Side-chain swaps in a minibinder for a DUF4373 protein

The surface this binder covers is a patch of helix and loop where leucines and phenylalanines lie alongside lysines and a glutamine. It belongs to the target, a DUF4373 domain-containing protein from Alphaproteobacteria, and the 82-residue minibinder meets it with helices 1 and 4. Every structure and outcome here is computed, not measured.

Target sequence: MLYSEIIIIYRKNYFGEMQITAEKITAFYDLPFGGKESGRFRLSMKLLRQLVGRKRLYPEDIQELSRALYERGFILIDMETFFVVLNTRSFASYRRLNDSSLNVSGEKPA

Starting binder: NYLYEEMKSLLQLAYIIIETVEDPKIREKAKKVIKELEEKVKKEEISKEEAIKRAEEFLEMMPEKLKAPAAVTVEAMKNILQ

Predicted complex (target, then binder):
Amino acid sequence: MLYSEIIIIYRKNYFGEMQITAEKITAFYDLPFGGKESGRFRLSMKLLRQLVGRKRLYPEDIQELSRALYERGFILIDMETFFVVLNTRSFASYRRLNDSSLNVSGEKPA
Amino acid sequence: NYLYEEMKSLLQLAYIIIETVEDPKIREKAKKVIKELEEKVKKEEISKEEAIKRAEEFLEMMPEKLKAPAAVTVEAMKNILQ
């Protein structure tokens, strides 16, 4: 087997892994549980590792998974002991921070 | 029981999926399959090969709308059992 063929197979498996994991996670978003018909949920680090199929998840893996989820319209929030998954559409009407907003000073928190 | 500690969250996912099954006959049958799997794993009375067979039985009885989350759950179980 050619070395380049091994590298190609490895890259497909590795890169597809986070895309597949994102699909796995979002498959639960429309299911009723926890007293709700659908929507946001939490999951433990252990369960996330099991869904990815790894014993350890490094920060780079979490960033890649976050990207894959974001491409599907979801946000992954790292709360250290668990993760939150929620749909981005609920934030579409939030105020936008921009250069003009930063120049409007004079209001201070209490 | 190391195997049960690894399987516990995935068994919970299976129960979540099963509770969304509309057909009560399928729902109760699937609950029985997963409950028996859980009990045998707790008691260390099941081979990994037989546990995989039970997980696949659960997947096969799920309706089409639930095949994706069930397949995902079973794939994760099989990764632990191999």

Each mutant is made from and compared with the current lead, initially the starting binder.

Problem: Does the L10N mutant gain or lose predicted affinity for the target?

Solution: It loses predicted affinity. L10, on binder helix 1, rests against target Q50, whereas the asparagine mutant has no reliable pose. A small amide probably replaces leucine's nonpolar surface poorly.

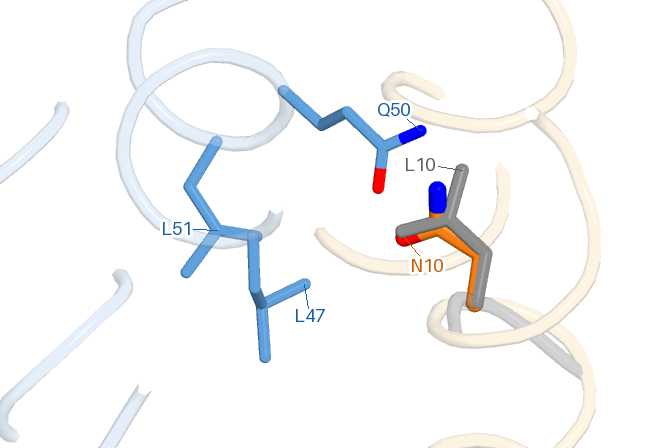
L10N laid onto the earlier design's pose, with the old side chain gray, the new one orange and target L47, Q50 and L51 blue. Only one of the repeated predictions is pictured each time, with dashes for its possible hydrogen bonds; the text follows the consensus of the predictions, so the two can differ.

Problem: If you try L66M, what outcome for binding do you anticipate?

Solution: A predicted decline. L66, on binder helix 4, only grazes target L31, yet methionine leaves the binder's placement uncertain. So faint a contact does not explain the loss.

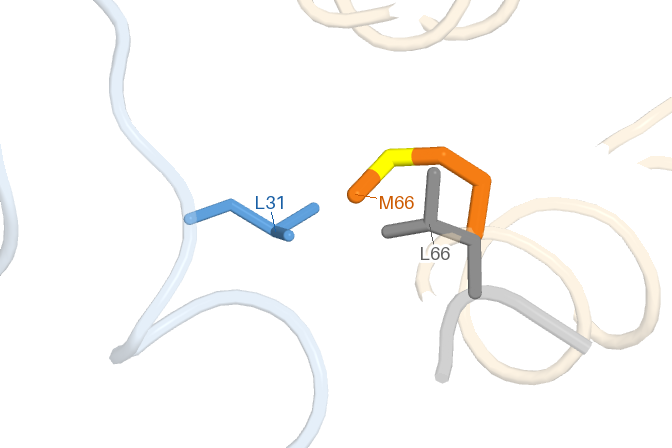
L66M beside target L31.

Problem: If I80K goes into the binder, is the modelled complex more or less stable?

Solution: Less stable, by prediction. I80, near the end of binder helix 4, leans on target Q50, and lysine yields no dependable pose. Its long, positive side chain may be unwelcome on a surface that already carries lysines.

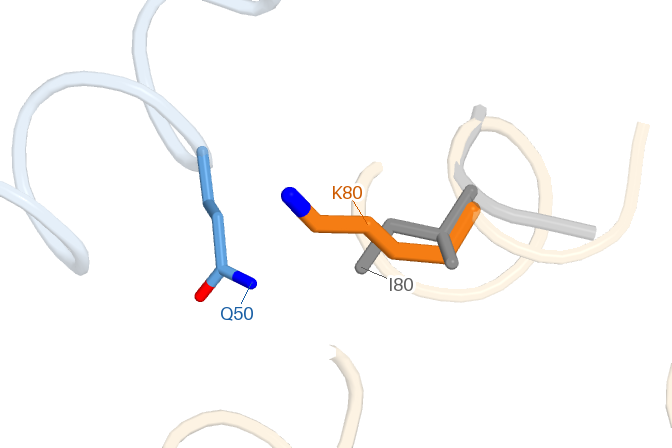
I80K laid onto the earlier design's pose, with target Q50.

Problem: Is the I80T mutant a weaker or stronger partner for the target?

Solution: Stronger, the prediction says, and it becomes the current lead. Where isoleucine presses against target Q50, threonine just brushes it, so added contact does not explain the gain. A small polar side chain may simply be a better neighbour for the glutamine's amide.

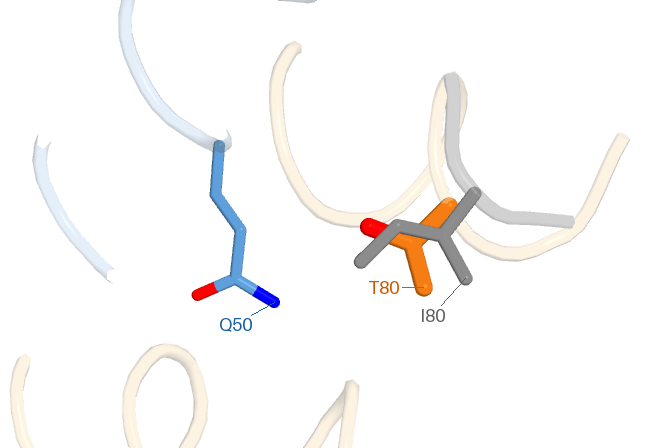
I80T beside target Q50.

Problem: If we introduce A76F, should we expect the binder to improve?

Solution: No, expect a large decline. A76, on binder helix 4, lightly touches target Q50 and L51, and the mutant cannot be placed with confidence. A gap that fits a methyl group probably has no room for a ring.

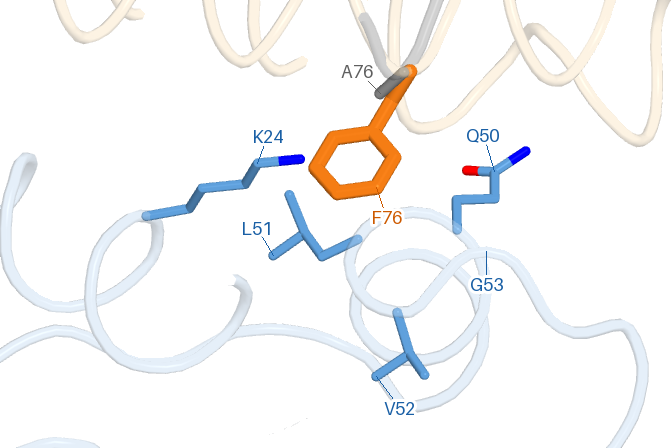
A76F with target K24, Q50, L51, V52 and G53.

Problem: Does the I16L/I17F mutant gain or lose affinity?

Solution: It loses much of its predicted affinity. On binder helix 1, I16 lies against target L31 and F33, and I17 against target F28. Both swaps stay hydrophobic, yet no convincing pose remains, suggesting that shape matters here. Neither swap can be blamed alone.

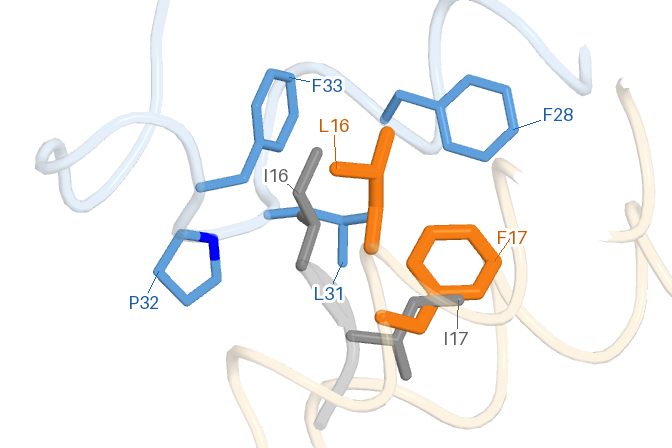
I16L/I17F with target F28, L31, P32 and F33.

Problem: What outcome for binding do you anticipate from T73I?

Solution: A steep predicted decline. T73, on binder helix 4, skims target F28, and with isoleucine the pose is unresolved. The extra bulk may crowd the ring, though that light contact hardly accounts for so large a drop.

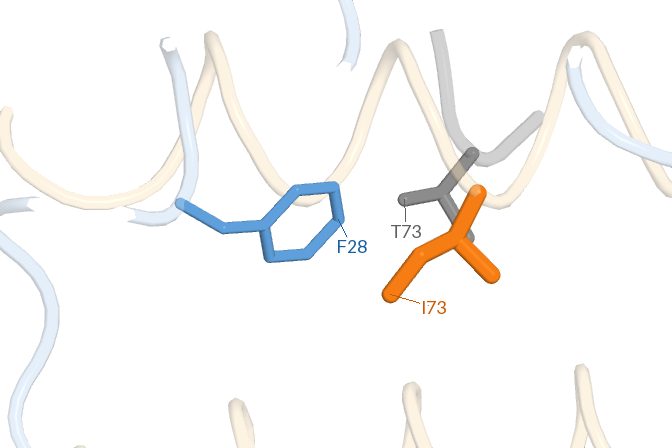
T73I beside target F28.

Problem: With V72Q in the binder, is the complex more or less stable?

Solution: Far less stable, as modelled. V72, on binder helix 4, sits against target K24, while the glutamine mutant finds no clear placement. A longer, polar side chain may fit badly against the lysine's hydrocarbon stem.

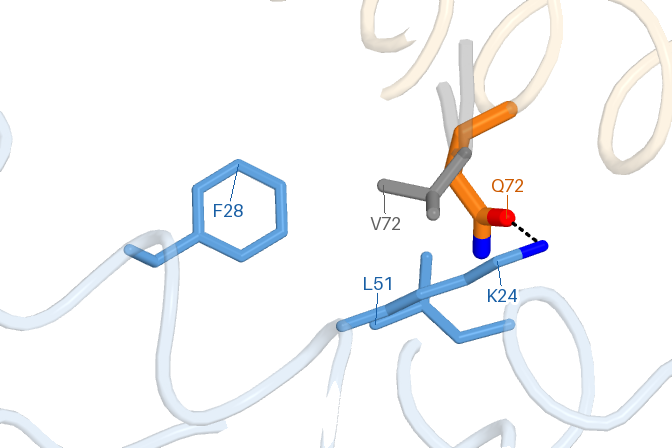
V72Q with target K24, F28 and L51.

Problem: Is the V72M mutant a weaker or stronger partner?

Solution: Weaker, it appears from the prediction. Valine's contact with target K24 again gives way to an uncertain pose. The loss is smaller than with glutamine, perhaps because methionine is nonpolar, though both may be too long.

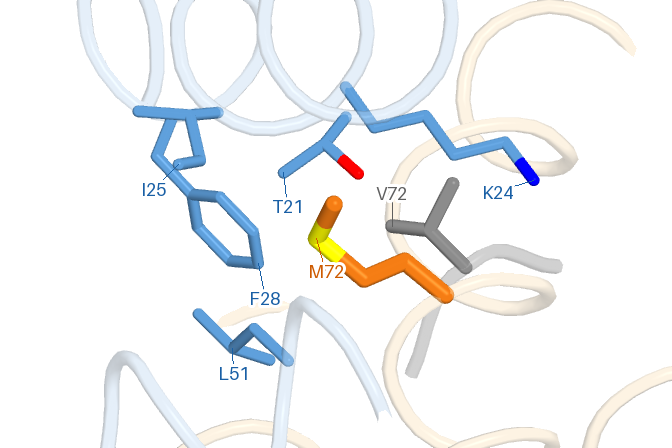
V72M with target T21, K24, I25, F28 and L51.

Problem: Should we expect E6T to improve the binder?

Solution: No, expect a sharp decline. E6, on binder helix 1, makes a salt bridge with target K46 and a backbone hydrogen bond to target Q50. The mutant has no trustworthy pose, plausibly because short, neutral threonine cannot pair with the lysine's charge.

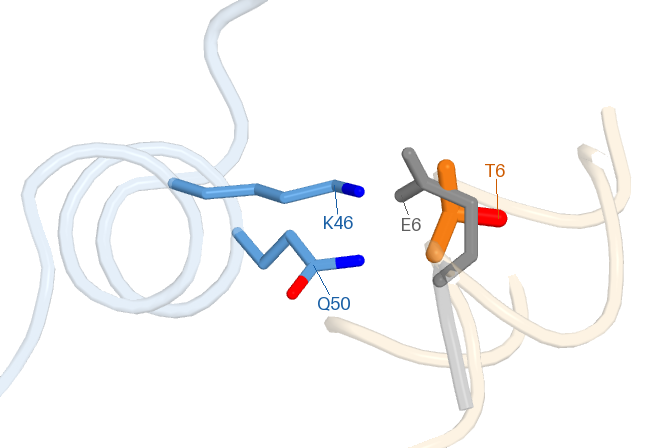
E6T with target K46 and Q50.

Problem: Does I16D/T20Y bring a gain or a loss of affinity?

Solution: A large predicted loss. On binder helix 1, I16 covers target L31 and F33, and T20 meets target L31 and P32. The mutant's placement is doubtful. Aspartate would put a charge against this nonpolar loop, and tyrosine might crowd it, but their effects cannot be separated.

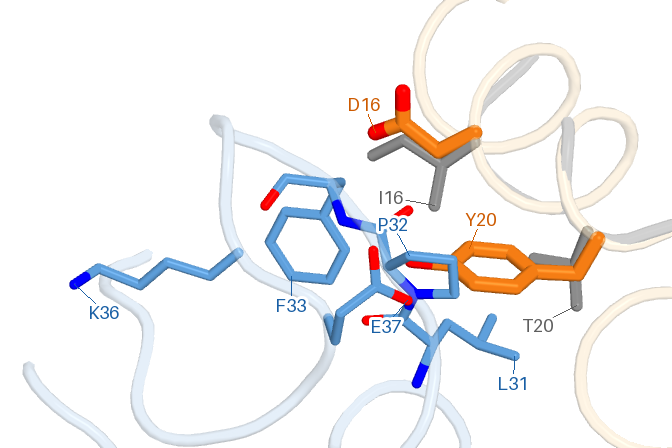
I16D/T20Y laid onto the earlier design's pose, with target L31, P32, F33, K36 and E37.

Problem: If you try E75W, what do you anticipate for binding?

Solution: Essentially no predicted change, so the current lead keeps E75. This glutamate on binder helix 4 forms a salt bridge with target K24, while tryptophan spreads over target K24, V52 and G53. The added packing seems to offset the lost charge pair.

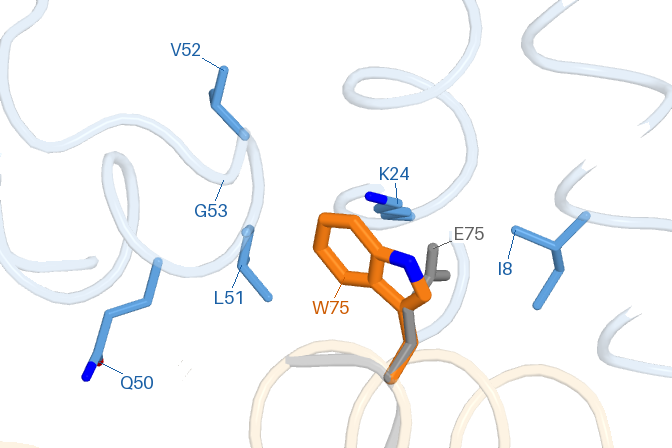
E75W, with the old binder laid onto the new pose, among target I8, K24, Q50, L51, V52 and G53.

Problem: If E6Y goes in, is the complex more or less stable?

Solution: Less stable, by prediction. Binder E6's links to target K46 and Q50 give way to an unreliable pose. Tyrosine costs less than threonine, but both remove the negative charge, which supports a role for the salt bridge.

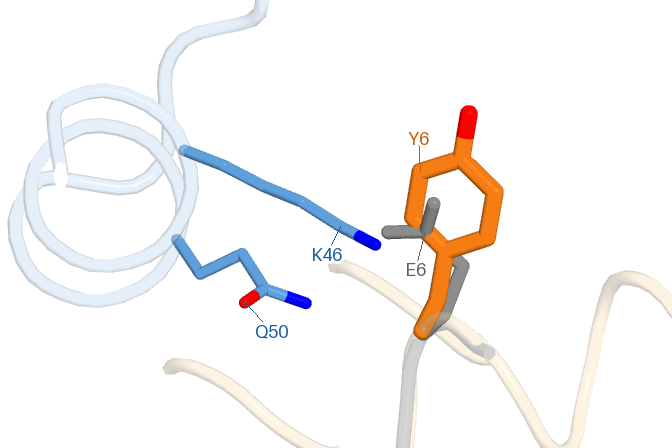
E6Y with target K46 and Q50.

Problem: Is the S9A mutant a weaker or stronger partner?

Solution: Weaker, as computed. At this spot on binder helix 1, serine and alanine alike make only glancing contact with target L47 and Q50. The swap removes a hydroxyl group, but the contacts leave the loss unexplained.

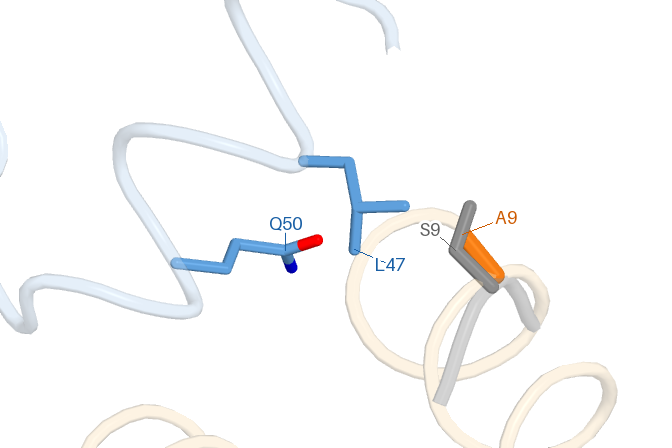
S9A with target L47 and Q50.

Problem: If we introduce V72A, should we expect the binder to improve?

Solution: Yes, a large improvement is expected, and V72A joins I80T in the current lead. Alanine rests against target K24 as valine does, so that contact alone gives no reason. Since the longer glutamine and methionine both lose, a smaller side chain probably lets binder helix 4 settle more comfortably.

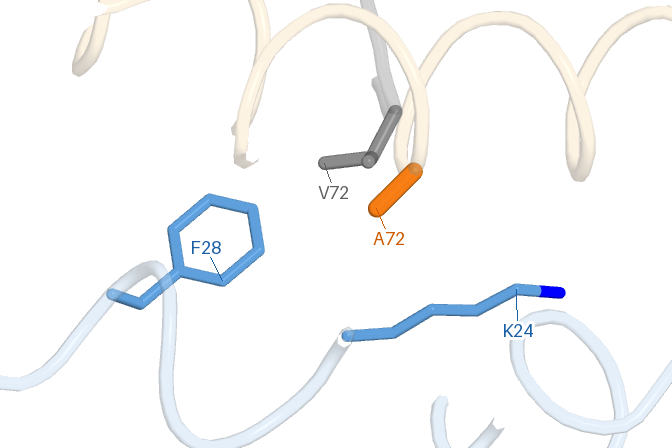
V72A with target K24 and F28.

Problem: Does the S9E/L10P mutant gain or lose affinity?

Solution: It gains predicted affinity and becomes the current lead. Where binder S9 only grazes target L47 and Q50, E9 hydrogen-bonds to target S44 and lies along L47. Binder P10 keeps leucine's contact with target Q50. Over on helix 4, binder A76 now presses on Q50 and binder N79 hydrogen-bonds to its backbone, while binder E75 trades its salt bridge with target K24 for plain packing.

Glutamate's reach may help, and proline, which usually strains a helix, may adjust how the binder sits. The swaps come together, so neither gets the credit alone.

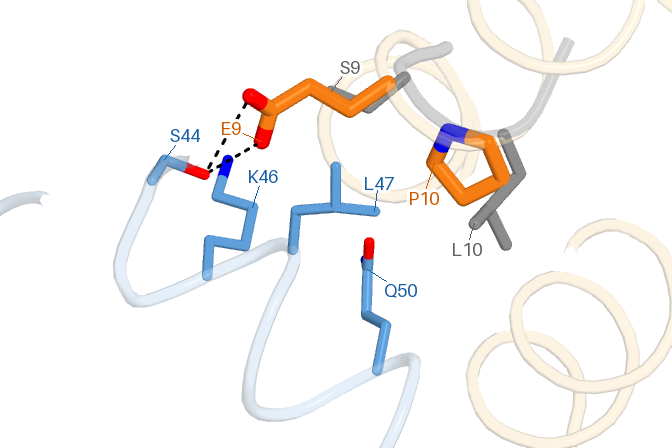
S9E/L10P with target S44, K46, L47 and Q50.

The best design overall carries S9E/L10P/V72A/I80T and is predicted to bind far better than the start. In its confidently modelled interface, binder A72 also meets target F28, and binder T80 hydrogen-bonds to target Q50.

Final binder: NYLYEEMKEPLQLAYIIIETVEDPKIREKAKKVIKELEEKVKKEEISKEEAIKRAEEFLEMMPEKLKAPAAATVEAMKNTLQ

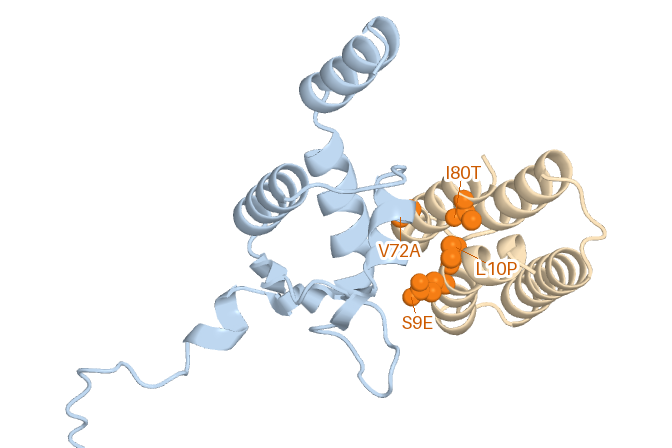
The whole final complex, with the target pale blue, the binder pale orange and the side chains that differ from the start as orange spheres.

What does this target want from a binder? The predictions favor a nonpolar centre, with binder L13, I16, I17 and P69 covering target F28, L31, F33 and L47, and binder T20 resting on target P32. On binder helix 4, they favor alanines at 72 and 76 and threonine at 80. Polar links complete the interface: binder E6 to target K46, binder N79 and T80 to target Q50, and binder E9, tested only alongside P10, to target S44. Binder position 75 appears more tolerant, accepting glutamate or tryptophan.

In the binder, the predictions disfavor added bulk at 72, 73 or 76, losing the acid at 6, and the paired swaps that disturb I16 and its neighbours. They also weigh against alanine at 9, asparagine at 10, methionine at 66 and lysine at 80. Even on this partly greasy surface, they favor side chains that fit over ones that are merely larger or more hydrophobic.